# Designing a minibinder for a bacterial DUF2442 domain-containing protein

The target is a DUF2442 domain-containing protein from bacteria.

Target sequence: MNTDIKTIKALPDFKLQVELADGSRGVFDLRPHLGHPGMAALTDPAYFSRVTVLLGAATWPGGEDIAPETLAAQLQSLQVA

Starting binder sequence: MSAEDREEILRALRIIIRLAEKIRRQRARRARAGGPEEARRAAAEEEWARETYERFYRRLRAKFGLSEEELESFTREARELMRREQ

None of these binders has been made or tested, so every structure and binding effect is a computed prediction.

## Step 1: R to H at position 11

The starting design is the first reference. Its R11, in helix 1, hydrogen-bonds to target T52 and rests against L54. Is the H variant likely to gain or lose affinity?

Prediction: Likely neither; affinity probably holds.

H11 keeps the contact with target L54 but loses the hydrogen bond, which suggests that this bond adds little. The reference stays.

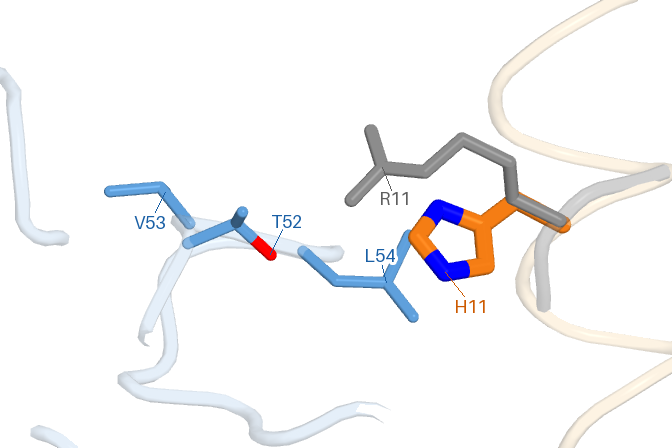
R to H at position 11 near target T52 and L54, with the old side chain gray, the new one orange and target residues blue. Only one of the repeated predictions is pictured each time, with dashes for its possible hydrogen bonds; the text follows the consensus of the predictions, so the two can differ.

## Step 2: F to R at position 56

Binder F56, in helix 2, lies against target L54, T59 and D65. Would one anticipate weaker binding with R here?

Prediction: Yes, much weaker binding is anticipated.

R56 hydrogen-bonds to target T59 and the A58 backbone and forms a salt bridge with D65, but leaves L54. Binder R59 meanwhile trades its bridge to target D65 for one to D4. The new polar bonds probably cannot repay the lost ring packing and the displaced bridge. F56 stays.

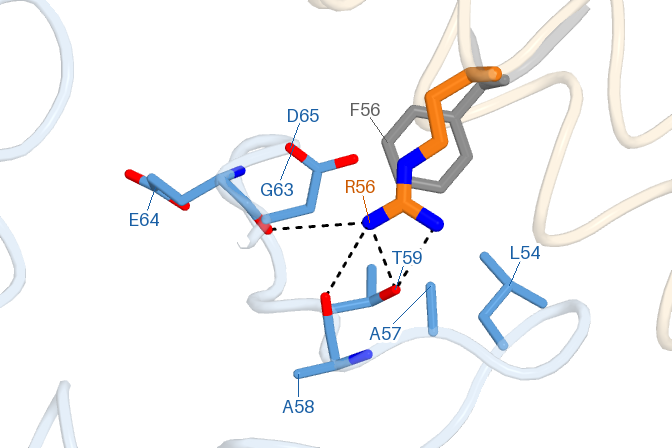
F to R at position 56, with target L54, A58, T59 and D65.

## Step 3: E to K at position 8 and F to A at position 56

Binder E8, in helix 1, touches target L54 and L55 and hydrogen-bonds to the L55 backbone. Binder F56 meets target L54, T59 and D65. How do these mutations change affinity?

Prediction: They probably lower it.

K8 only grazes the two leucines, and A56 makes no lasting contact. New contacts elsewhere, including binder F64 with target L55, apparently fail to compensate. Either mutation could be responsible, and neither is kept.

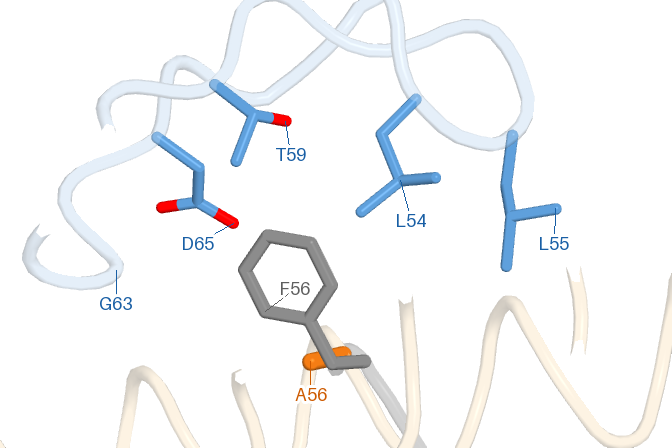
F to A at position 56, with target L54, T59 and D65.

## Step 4: W to E at position 48

Binder W48, in helix 2, spans target P37, G38, G63 and E64. Does E here make a better binder?

Prediction: No, it is expected to make a worse one.

E48 reaches only target G38, and binder A44 and E45 lose their contacts with that loop. The broad indole ring probably bridges two stretches of the target in a way that a smaller, charged side chain cannot. W48 stays.

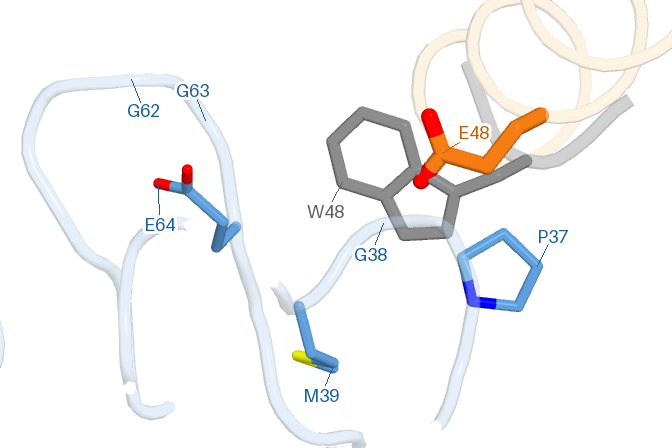
W to E at position 48, with target P37, G38, G63 and E64.

## Step 5: A to W at position 12

Binder A12, in helix 1, sits against target L54 and L55. Does W here weaken binding?

Prediction: Yes, modelled binding falls sharply.

W12 still touches both leucines, but binder E8 and R11 lose contact with target L54, and the E8 hydrogen bond disappears. The bulky ring likely crowds its neighbours off a closely fitting surface. The mutation is dropped.

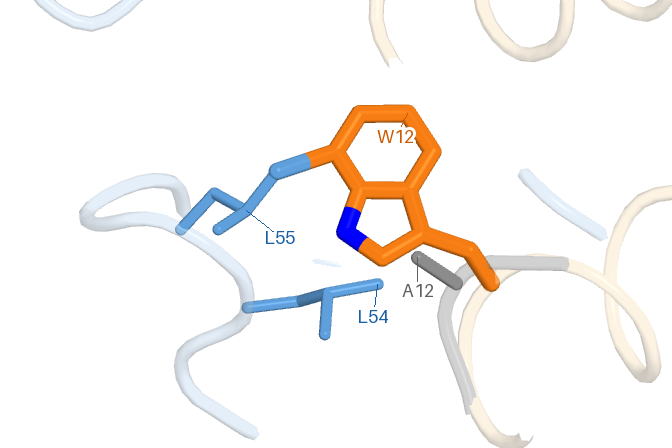
A to W at position 12, with target L54 and L55.

## Step 6: A to I at position 44

Binder A44, in helix 2, touches target P37. Is the I variant likely to gain or lose affinity?

Prediction: Likely neither; affinity should stay about level.

I44 touches the same proline, while binder E45 loses its hydrogen bond to target G38. The added bulk finds no new partner, which may be why it brings no benefit. The reference keeps A44.

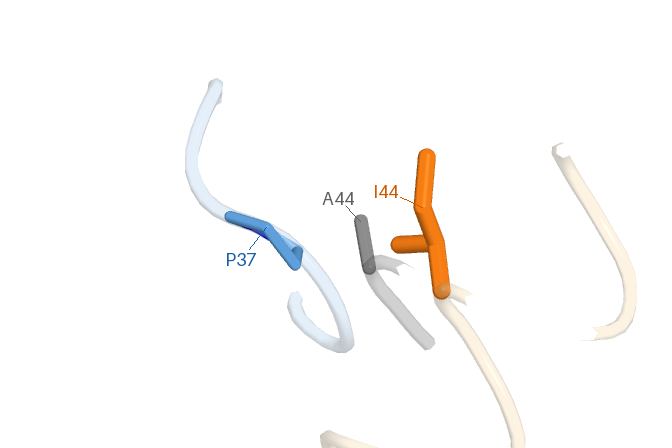
A to I at position 44, with target P37.

## Step 7: E to D at position 8 and E to Y at position 45

Binder E8 contacts target L54 and L55 and bonds to the L55 backbone. Binder E45, in helix 2, hydrogen-bonds to the backbone of target G38. Would one anticipate this variant binding less well than the reference?

Prediction: Yes, weaker binding is anticipated.

Y45 lies against target P37 and G38, while D8 retains only target L54. Binder A12 also loses target L54, and binder W48 loses target G63. Aspartate may be too short for the backbone bond, or tyrosine may disturb its neighbours; the pair cannot separate these explanations. Both are dropped.

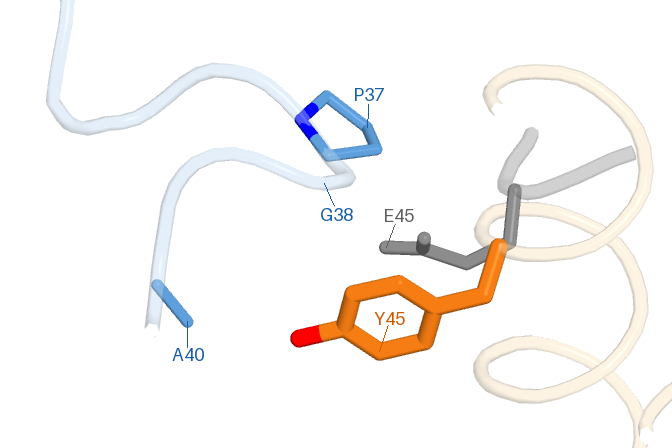
E to Y at position 45, with target P37, G38 and A40.

## Step 8: I to E at position 15 and R to M at position 59

Binder I15, in helix 1, covers target G63. Binder R59, in helix 2, leans on target L55 and forms a salt bridge with D65. How does this pair change affinity?

Prediction: It probably lowers it greatly.

The variant cannot be placed reliably on the target, so its contacts are unknown. Putting a charge against target G63 and removing the partner of D65 could each be costly. The reference is unchanged.

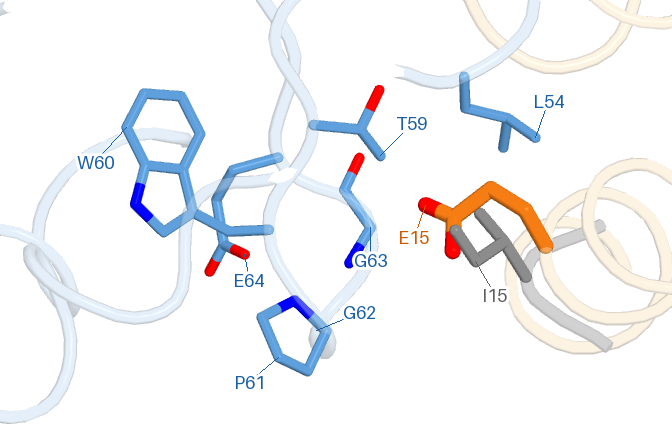
I to E at position 15, with target L54, T59, P61 and G63.

## Step 9: E to L at position 45

Binder E45 hydrogen-bonds to the backbone of G38 in a target loop. Does L here make a better binder?

Prediction: Yes, it is expected to.

L45 gives up the bond and settles against target P37. A hydrogen bond that competes with water often contributes little, so covering the nonpolar proline ring is plausibly worth more. This variant becomes the reference.

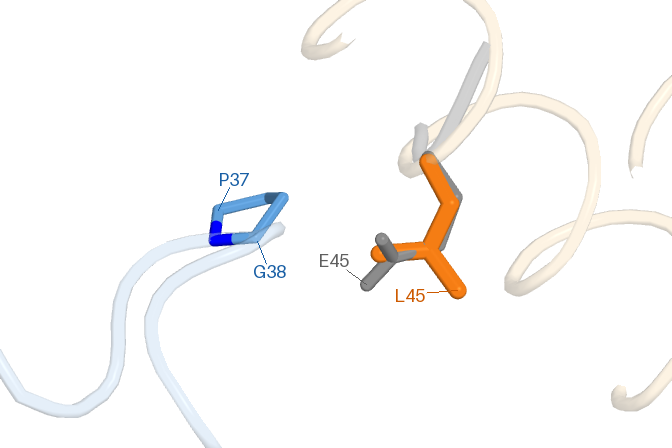
E to L at position 45, with target P37 and G38.

## Step 10: W to H at position 48

In the new reference, binder W48 touches target P37, G38 and E64. Does H here weaken binding?

Prediction: Yes, computed binding is weaker.

H48 keeps only target G38, although binder R59 gains a contact with target P68. The resemblance to E48 suggests that this site needs the breadth of tryptophan, which a small aromatic ring lacks. W48 stays.

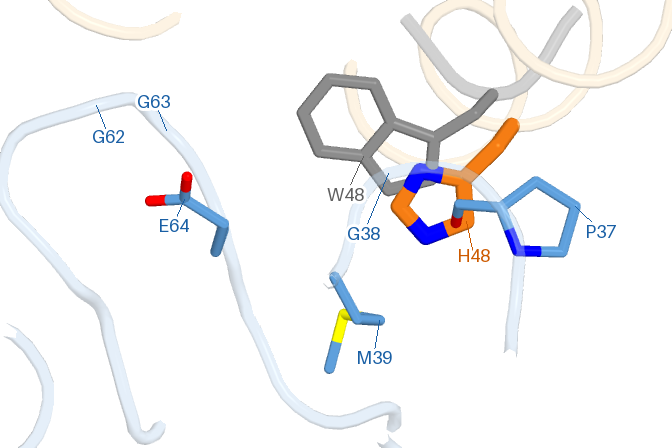
W to H at position 48, with target P37, G38 and E64.

## Step 11: K to R at position 22

Binder K22, in helix 1, hydrogen-bonds to the backbone of target G62. Is the R variant likely to gain or lose affinity?

Prediction: Likely neither; affinity probably holds.

R22 makes the same bond. Both side chains are long, positive hydrogen-bond donors and appear interchangeable here. The reference keeps K22.

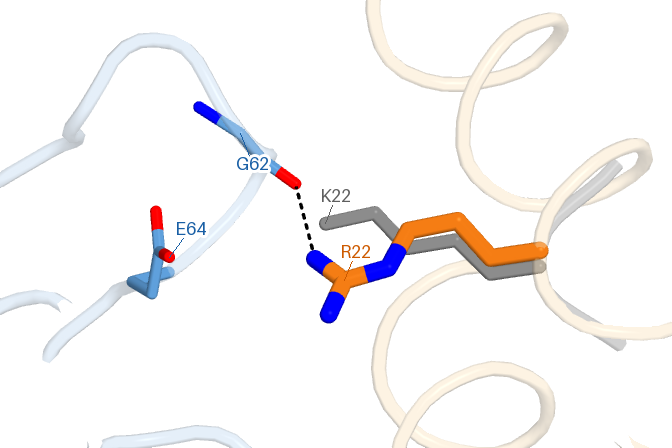
K to R at position 22, with target G62 and E64.

## Step 12: L to W at position 60

Binder L60, in helix 2, rests on target L55. Would one anticipate weaker binding with W here?

Prediction: Yes, far weaker binding is anticipated.

No dependable bound arrangement emerges, so contacts cannot explain the result. Tryptophan may be too large for the space beside target L55, or it may disturb the binder's own helices. L60 stays.

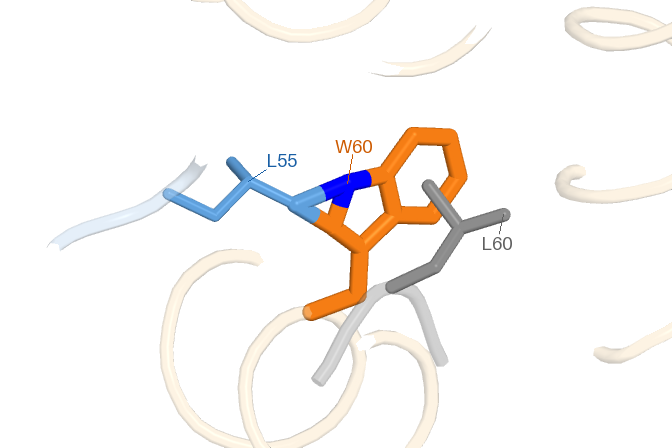
L to W at position 60, with target L55.

## Step 13: R to N at position 59

Binder R59 lies along target L55 and pairs with the charge of D65. How does N here change affinity?

Prediction: It probably lowers it steeply.

N59 loses the salt bridge and only brushes target L55. A short, neutral amide seems unable to replace either arginine's charge or its long nonpolar stem. The mutation is dropped.

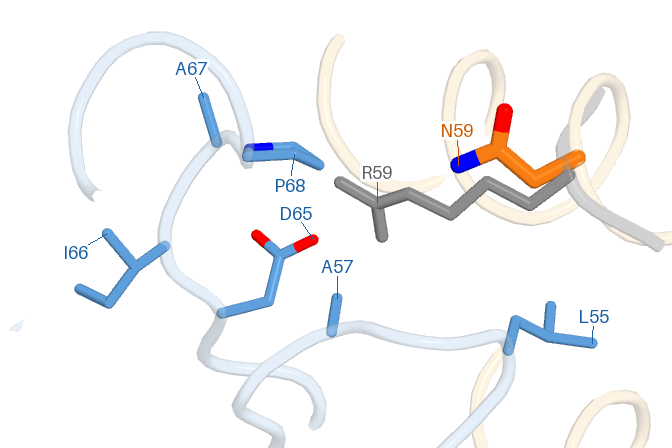
R to N at position 59, with target L55 and D65.

## Step 14: F to H at position 56 and L to D at position 60

Binder F56 contacts target L54, T59 and D65, and binder L60 contacts target L55. Does this pair make a better binder?

Prediction: No, a far worse one is expected.

The modelled complex is too uncertain to assign contacts. A charged aspartate beside the nonpolar target L55 is a plausible cause, but this step alone cannot divide the blame. Neither mutation is adopted.

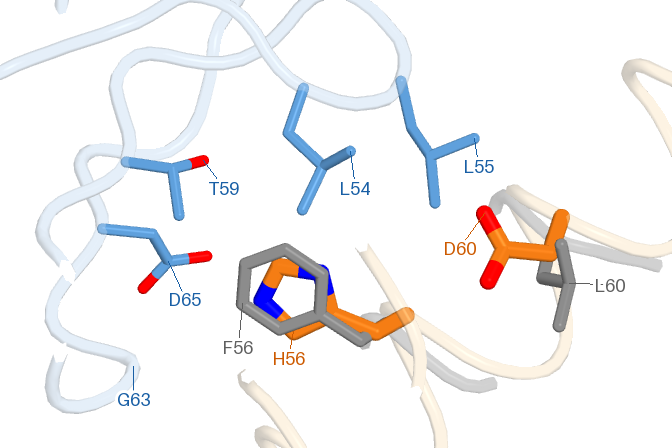
F to H at position 56 and L to D at position 60, overlaid on the reference's pose, with target L54, L55, T59 and D65.

## Step 15: R to L at position 18 and F to H at position 56

Binder R18, in helix 1, hydrogen-bonds to the backbone of target P61. Binder F56 sits against target L54, T59 and D65. Do these mutations weaken binding?

Prediction: No, they are predicted to strengthen it.

L18 only skims target P61. H56 leaves target L54 but keeps T59 and D65 and adds a hydrogen bond to the G63 backbone. Binder L19 gains target G63, and binder W48 exchanges target P37 for H36. Binder A44 and L60 lose their target contacts.

Histidine may suit the site by combining a flat ring with a polar bond, though neither mutation can be credited alone. Its presence here also points to D60 as the likelier problem in step 14. Both mutations enter the reference.

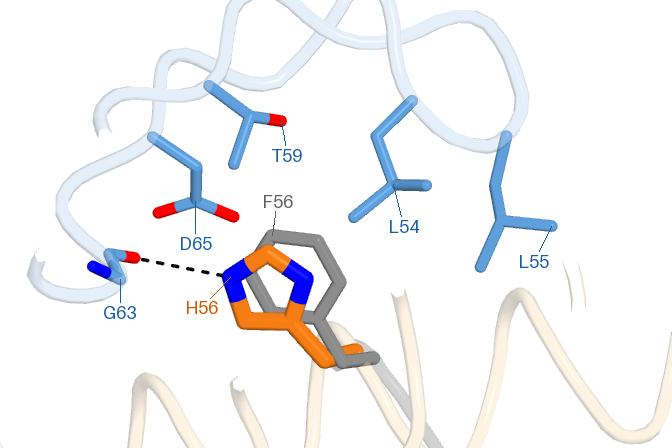
F to H at position 56, with target T59, G63 and D65.

## Step 16: I to L at position 15

Binder I15 rests on target G63. Is the L variant likely to gain or lose affinity?

Prediction: Likely neither; affinity should be comparable.

L15 covers the same glycine, so a similar nonpolar side chain seems sufficient. Binder R11, L19 and H56 lose contacts with target V53, G63 and T59 respectively, at no evident cost. The reference keeps I15.

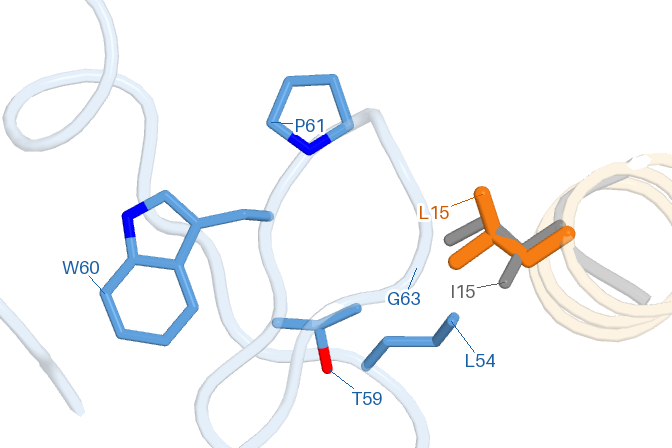
I to L at position 15, with target T59 and G63.

## The final design: R to L at position 18, E to L at position 45 and F to H at position 56

The best design overall comes from step 15. It is predicted to bind far better than the starting design, and its interface is modelled with confidence.

Final binder sequence: MSAEDREEILRALRIIILLAEKIRRQRARRARAGGPEEARRAAALEEWARETYERHYRRLRAKFGLSEEELESFTREARELMRREQ

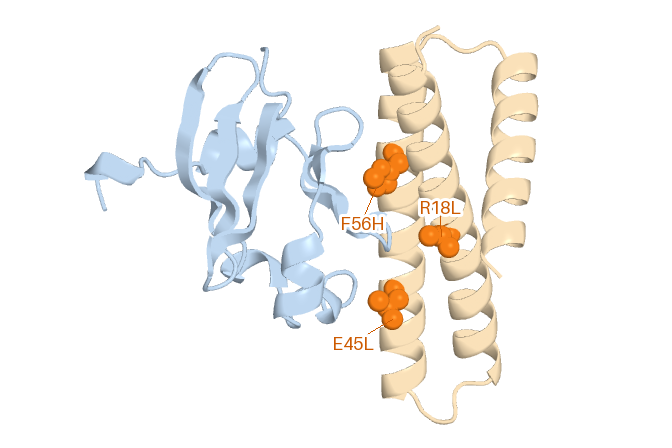
The final complex, with the target pale blue, the binder pale orange and side chains that differ from the start as orange spheres.

## What this target wants from a binder

Around target L54, L55 and D65, the predictions favor a close fit with a well-placed positive charge. That means a small residue at binder position 12 and a long, positive R59 that reaches both target L55 and D65. Binder position 56 appears to prefer a flat ring, either F or, alongside L18, H. Binder E8 bonds to the target backbone and seems worth keeping, although it is never mutated alone.

Along the target loops, the predictions favor nonpolar cover: a broad W at binder position 48, L at 45 against target P37, and I or L at 15 against target G63. Binder positions 11, 22 and 44 tolerate the substitutions tried.

The predictions disfavor W at binder positions 12 and 60, smaller residues at 48, R at 56 and a short, neutral residue at 59. Acidic residues at 15 and 60 are also suspect, though that evidence comes only from paired mutations.